Q: The target is the regulatory protein RecX from Flaviflexus: MKLTGEETPEELRKEARAIVMRQLAMMDRSRQQLIDAQTSRGVSEDLAMEMVDKFEKAGLVDDEKFAASLIRSRMAEKPISRRGLARDLDRKGISREIAEEALAEVSSDDERRAAFELARKKARSTEGLDYEVRRRRIYGALARRGFSPDQTMSAVRAVLDDNDDSSYYT

The starting nanobody, numbered sequentially along its chain, is: EVQLVESGGGLVQPGGSLRLSCVGSGRKLSDYRTGWYRQAPGQEPEFLARISKRGRIKYADSVKGRFTISRDLAKSTVYLQMDYLKPEDTAVYYCNALDFKTAETAWGQGTQVTVSS

A model of the two together, with the target as the first chain:
């Protein structure tokens, strides 16, 4: 429900609180998501920020924990690079400083495994296609997930050129 | 998992000082964001201070200038120095640690601070 503009200060605060409570009942939210949920319904930016500050004071809003949780969730859901995770965090309104601290937990080995798993999945789904078509599609899939050209080339070689039968041609 | 144990609470007169300690075991505290909360009977929990994994500090406005968070990573300990204590500071004080790998938070059992004459 959008506000009518006839509300008292107390009614405005009650509605702002209800919006935040409803959002948090569904899932963890970033500070910015909760501000946006309020302002999109006509709550002033000042009141929206004040309300989120109250929830943050109580420990119910925590962008550092949100970032860590999002990284864990995304990596469990699908193969993704640190660059891809950074874009996801930015879309959720997480500051650069918080994102960098959380992303420090994602190792180069984690990224290599993610790139390989995505490449292997795509190699299976393109089985029987021309080699250059397969290569191009694997490259595209990894690029969309934020993997670098070097990471992509290594993964493509691992799934198309350096299979279990690589000794077969030597 | 890290286990956290608070100490240093007690009875203090208004205007006095206390230093709370939170000792972590099981894992290095350098891998965690650590912080302090308090809760008085019948009230919501209140964030006080935290120190990020890299050492960035944040304070609640209500305690800024009176409370100081610090840590000694060699002793696996985080501290809360509380100065100019008021009766309103009476509460159970908790430390916590956020694990960035699991996104889980560990909590201590709490230590009672009572400010009265």
């Amino acid at each position: 429900m959008k506000l009518t503009g006839e509300e008292t200060p107390e009614e405005l605060r009650k509605e702002a609180r209800a919006i935040v409570m409803r959002q948090l009942a569904m899932m963890d939210r970033s500070r910015q998501q909760l501000i946006d949920a309020q302002t999109s319904r006509g709550v002033s930016e000042d009141l929206a920020m004040e309300m989120v500050d109250k929830f943050e004071k109580a420990g119910l809003v925590d962008d550092e924990k949100f970032a860590a949780s999002l990284i864990r969730s995304r990596m469990a859901e699908k193969p993704i690079s640190r660059r891809g995770l950074a874009r996801d965090l930015d879309r959720k309104g997480i500051s650069r400083e918080i994102a960098e601290e959380a992303l420090a937990e994602v190792s180069s080995d984690d990224e290599r495994r993610a790139a390989f798993e995505l490449a292997r999945k795509k190699a299976r789904s393109t089985e029987g296609l021309d080699y250059e078509v397969r290569r191009r599609r694997i490259y595209g899939a990894l690029a969309r997930r934020g993997f670098s050209p070097d990471q992509t080339m290594s993964a493509v070689r691992a799934v198309l050129d350096d299979n279990d039968d690589s000794s077969y041609y030597t | 998992e890290v286990q956290l144990v608070e100490s240093g609470g007690g009875l203090v007169q208004p205007g006095g000082s206390l230093r709370l300690s939170c000792v972590g075991s099981g894992r290095k505290l350098s891998d965690y964001r650590t912080g302090w909360y308090r809760q008085a009977p019948g009230q919501e929990p209140e964030f006080l201070a935290r120190i990020s994994k890299r050492g960035r500090i944040k304070y609640a406005d209500s305690v800024k200038g009176r409370f100081t968070i610090s840590r000694d990573l060699a002793k696996s300990t985080v501290y809360l120095q509380m100065d100019y204590l008021k009766p309103e500071d009476t509460a159970v004080y908790y430390c916590n640690a956020l694990d960035f790998k699991t996104a889980e938070t560990a909590w201590g059992q709490g230590t009672q601070v009572t400010v009265s004459s």

A: All structures and binding outcomes here are computed predictions, not measurements.

Q: Consider R33K/S52N. Does it raise, lower or preserve binding?

A: It lowers predicted binding sharply. In the starting binder, Arg33 in CDR1 forms salt bridges with the target's Asp62 and Glu64, while Ser52 in CDR2 grazes target Glu101. The mutant cannot be placed reliably on the target, and this pair alone does not show which edit is responsible.

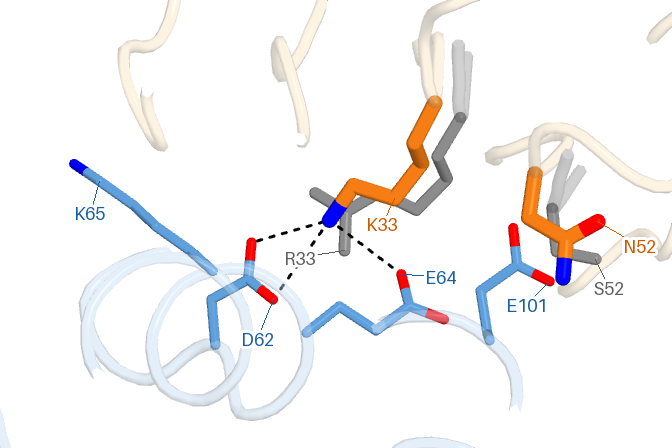
R33K/S52N is shown with old side chains in gray, new ones in orange, and target Asp62, Glu64, Lys65 and Glu101 in blue. Dashes in these pictures mark polar contacts in a single prediction; only those that persist from model to model count as bonds in the text.

Q: Say whether F100E hurts or helps.

A: It hurts predicted binding badly. The binder's Phe100, in CDR3, lies against target Glu64, Glu101, Ala102 and Glu105. Glutamate keeps only the packing against Glu105 and puts a negative charge near Glu101 and Glu105, so repulsion and lost packing probably both contribute.

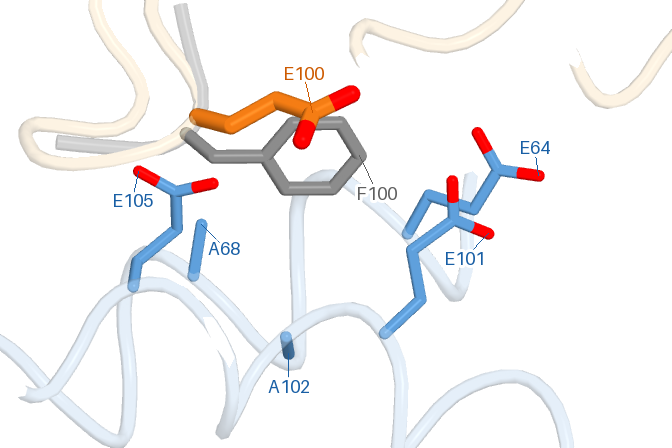
F100E is shown with target Glu64, Ala68, Glu101, Ala102 and Glu105.

Q: Would the S52A mutant outcompete the running best?

A: Plausibly not; they are predicted to be evenly matched. Serine and alanine both just brush target Glu101, suggesting that the serine hydroxyl contributes little. The starting design remains the running best.

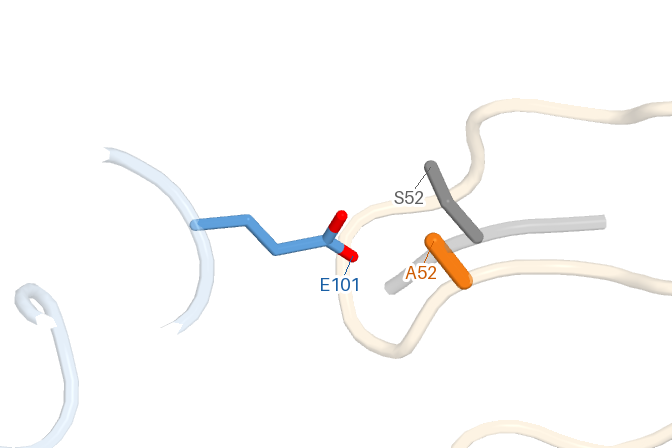
S52A is shown with target Glu101.

Q: Does binding get worse or better with T102V/E104Y?

A: Much worse, by prediction. The binder's Thr102 and Glu104, both in CDR3, have only marginal contact with target Arg72 and Lys65, respectively. The mutant has no dependable modelled complex, and those faint contacts do not explain the loss.

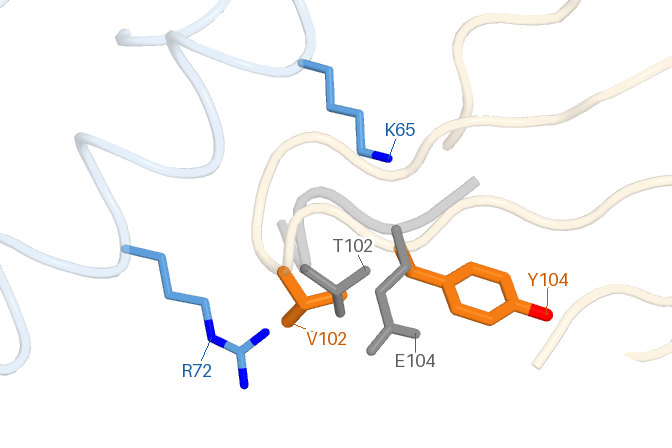
T102V/E104Y is shown with target Lys65 and Arg72.

Q: Consider R33L/K101R. What does it do to binding?

A: It greatly lowers predicted binding, leaving the binder's placement uncertain. Leucine cannot form Arg33's salt bridges to target Asp62 and Glu64. The other edit keeps the positive charge where binder Lys101 rests against target Glu105, so R33L is the likelier cause, though it is not isolated.

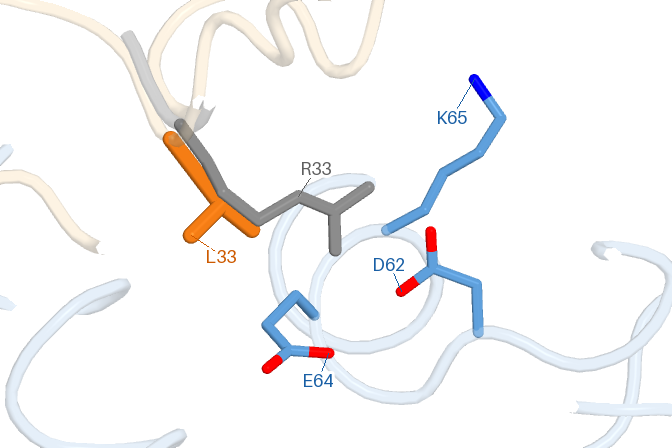
R33L is shown with target Asp62, Glu64 and Lys65.

Q: Does R56M/K101V/T102R hurt or help?

A: It hurts considerably in the prediction, and no convincing complex emerges. The binder's Arg56, in CDR2, pairs with target Glu64, Glu97 and Glu101, which neutral methionine cannot do. That may matter, but the other edits also change the side chains next to target Glu105 and Arg72, and their effects cannot be separated.

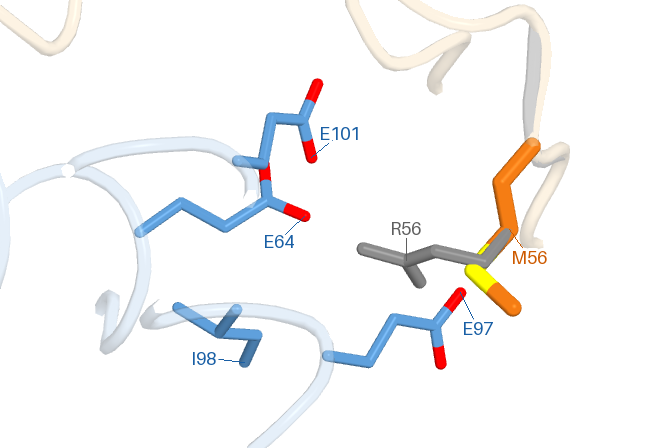
R56M is overlaid on the earlier design's pose, with target Glu64, Glu97, Ile98 and Glu101.

Q: Would S52I/R54K/F100P outcompete the running best?

A: No, it is expected to lose by a wide margin, with no clear binding orientation. The binder's Ser52 and Arg54 only skim the target near Glu101, whereas its Phe100 packs broadly. Proline removes that aromatic ring and may reshape CDR3, although either CDR2 edit could also contribute.

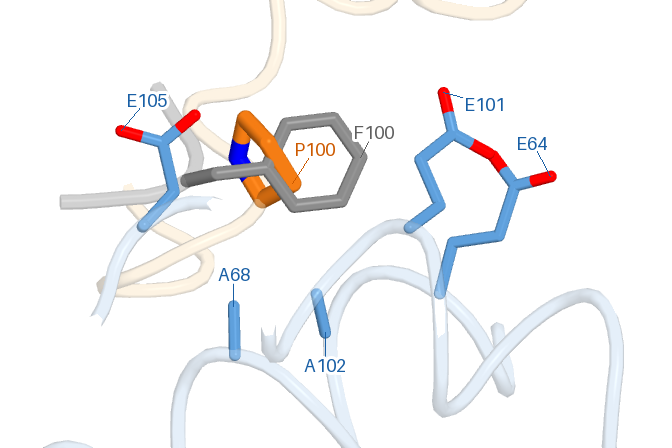
F100P is overlaid on the earlier design's pose, with target Glu64, Ala68, Glu101, Ala102 and Glu105.

Q: Can you tell me whether binding gets worse or better with R33K alone?

A: Far worse, the prediction says. Lysine keeps the charge, yet the binder no longer settles into a reliable position. Bridging target Asp62 and Glu64 probably takes the reach and multiple hydrogen-bond donors of arginine's guanidinium group. This edit alone could account for the R33K/S52N result.

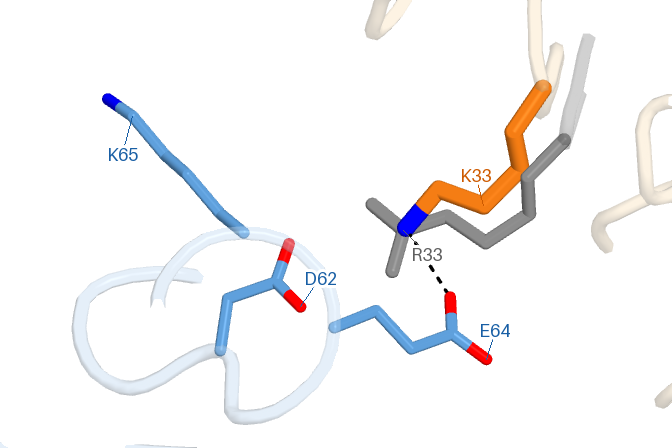
R33K is shown with target Asp62, Glu64 and Lys65.

Q: Consider S52T. Does it raise, lower or preserve binding?

A: It raises predicted binding, and this mutant becomes the running best. Where serine hardly reaches target Glu101, threonine hydrogen-bonds to it and packs against it. Its extra methyl group may orient the hydroxyl while filling space. Nearby, binder Arg50 and Arg54 gain packing against target Glu64 and Glu101, respectively, while binder Phe100 loses its packing with Glu64.

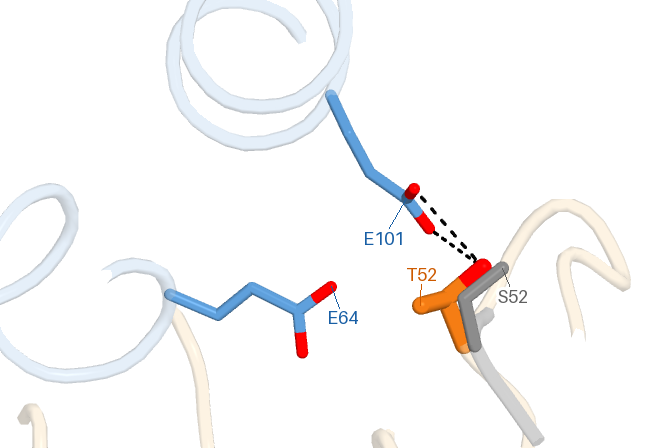
S52T is shown with target Glu64 and Glu101.

Q: Say whether R50Q/R54Y/R56E hurts or helps.

A: It hurts predicted binding severely, and no trustworthy complex results. In the running best, these CDR2 arginines all engage the target's glutamates: Arg50 pairs with Glu64, Arg54 has a backbone hydrogen bond with Glu101, and Arg56 bridges Glu64, Glu97 and Glu101. Removing three positive charges and adding a negative one probably suits this acidic patch poorly.

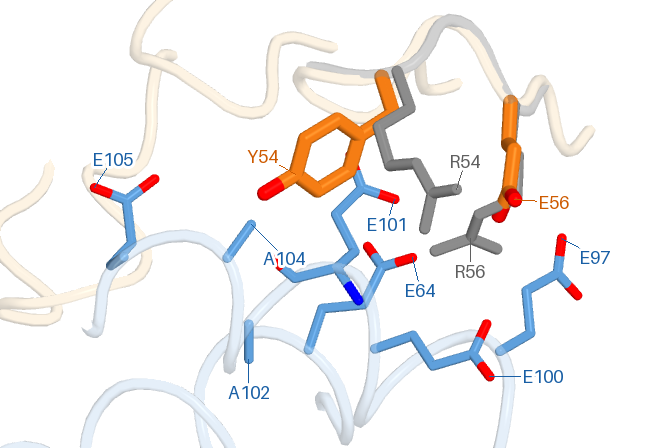
R54Y/R56E is overlaid on the earlier design's pose, with target residues including Glu64, Glu97, Glu100 and Glu101.

Q: Would E104K/T105I outcompete the running best?

A: Yes, it is predicted to, and both edits are carried forward with S52T. In CDR3, Thr105 only grazes target Lys65, while the larger isoleucine packs against it, plausibly along the lysine's hydrocarbon stretch. Binder position 104 has no lasting contact before or after, though lysine may complement the target's acidity from a distance. Neither edit can be credited alone.

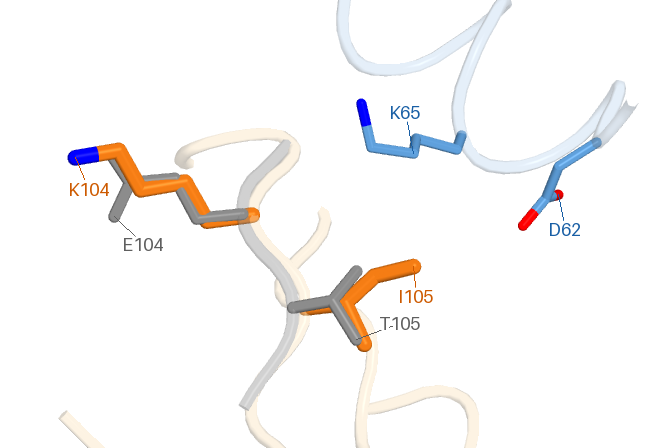
E104K/T105I is shown with target Asp62 and Lys65.

Q: Is binding worse or better with K28P/R54S?

A: Most likely neither; predicted binding is about the same, so the running best stays. Binder position 28, in CDR1, makes no consistent contact either way. Serine gives up Arg54's packing and backbone hydrogen bond with target Glu101, which suggests that this arginine is dispensable.

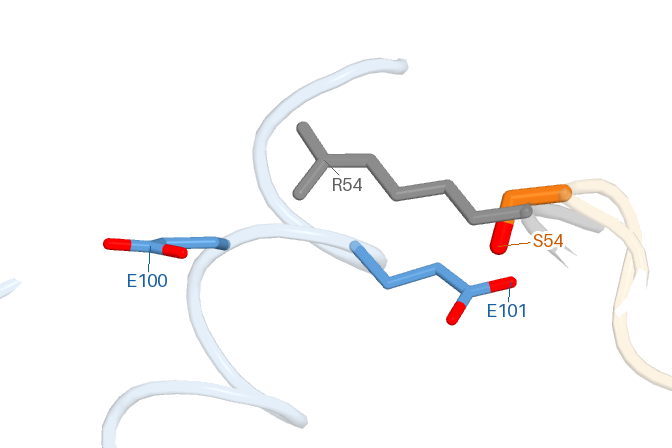
R54S is shown with target Glu100 and Glu101.

Q: Consider K28P/R54M/F100Y. Does binding rise, fall or hold?

A: It rises in the prediction, and all three edits join the running best. The binder's Pro28 stays off the interface. Its Met54 keeps arginine's contacts with target Glu101 and adds packing against Glu100. Binder Tyr100 still rests on target Ala102 and Glu105, and lies against Glu101 in place of Glu64. Binder Arg56 also gains a salt bridge to target Glu100. A closer fit along this helix may explain the gain, but each edit's share is unknown.

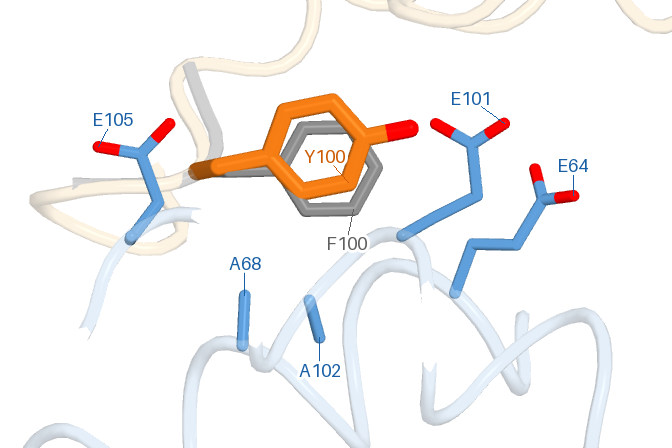
F100Y is shown with target Glu64, Ala68, Glu101, Ala102 and Glu105.

Q: Say whether R33Y/T102E hurts or helps.

A: It hurts predicted binding heavily, and the mutant's position on the target is unresolved. Tyrosine cannot replace Arg33's salt bridges to target Asp62 and Glu64, in keeping with every other replacement there. Binder Thr102 scarcely meets target Arg72, but an effect from its edit cannot be excluded.

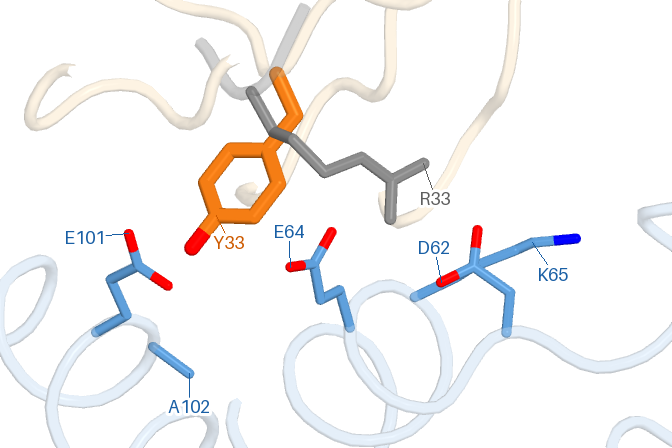
R33Y is shown with target Asp62, Glu64, Lys65, Glu101 and Ala102.

Q: Would R50H outcompete the running best?

A: Plausibly not; they look evenly matched in the prediction, and Arg50 stays. Histidine loses the salt bridge and packing with target Glu64, while binder Tyr100 gains a hydrogen bond to target Glu101. Either that compensates, or the bridge matters little while binder Arg33 also holds Glu64.

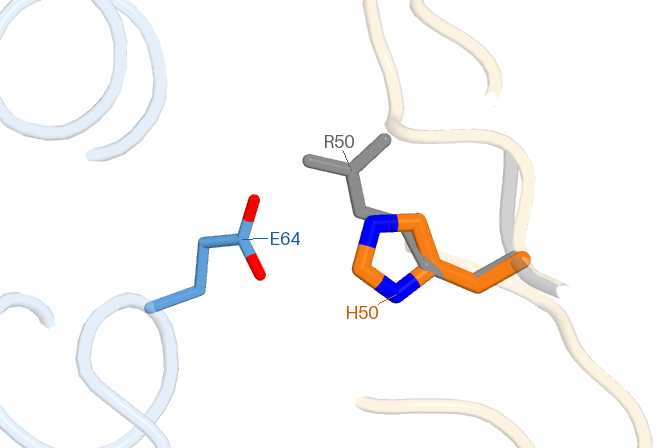
R50H is shown with target Glu64.

Q: Which design is best overall?

A: The one carrying K28P/S52T/R54M/F100Y/E104K/T105I, which has a confidently modelled interface and is predicted to bind far better than the start: EVQLVESGGGLVQPGGSLRLSCVGSGRPLSDYRTGWYRQAPGQEPEFLARITKMGRIKYADSVKGRFTISRDLAKSTVYLQMDYLKPEDTAVYYCNALDYKTAKIAWGQGTQVTVSS

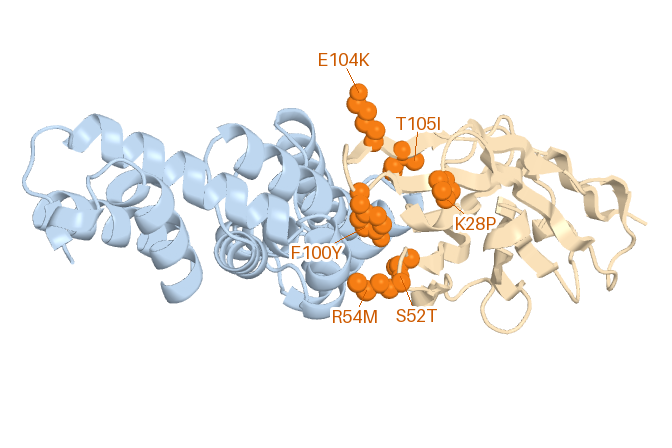
The final complex shows the target in pale blue and the binder in pale orange, with side chains that differ from the start as orange spheres.

Q: What does this target want from a binder?

A: The predictions favor well-placed positive charges against its acidic surface, with close packing around them. The clearest requirement is binder Arg33, facing target Asp62 and Glu64, where even lysine falls short. Binder Arg56 suits target Glu97, Glu100 and Glu101, though it is only ever changed alongside other residues. The binder's arginines at 50 and 54 appear replaceable.

For packing, the predictions favor threonine at binder position 52, which also hydrogen-bonds to target Glu101. Combined edits support methionine at 54 and isoleucine at 105, and position 100 appears to need an aromatic ring. Unedited binder residues contribute contacts of untested importance, including Glu46 and Phe47 with target Lys57, Lys53 with target Glu105, and Lys58 with target Glu56.

The predictions argue against replacing Arg33, removing the ring at 100, or pointing acidic side chains at the target's glutamates. They also disfavor T102V/E104Y, so a light contact does not guarantee that a position is safe to change.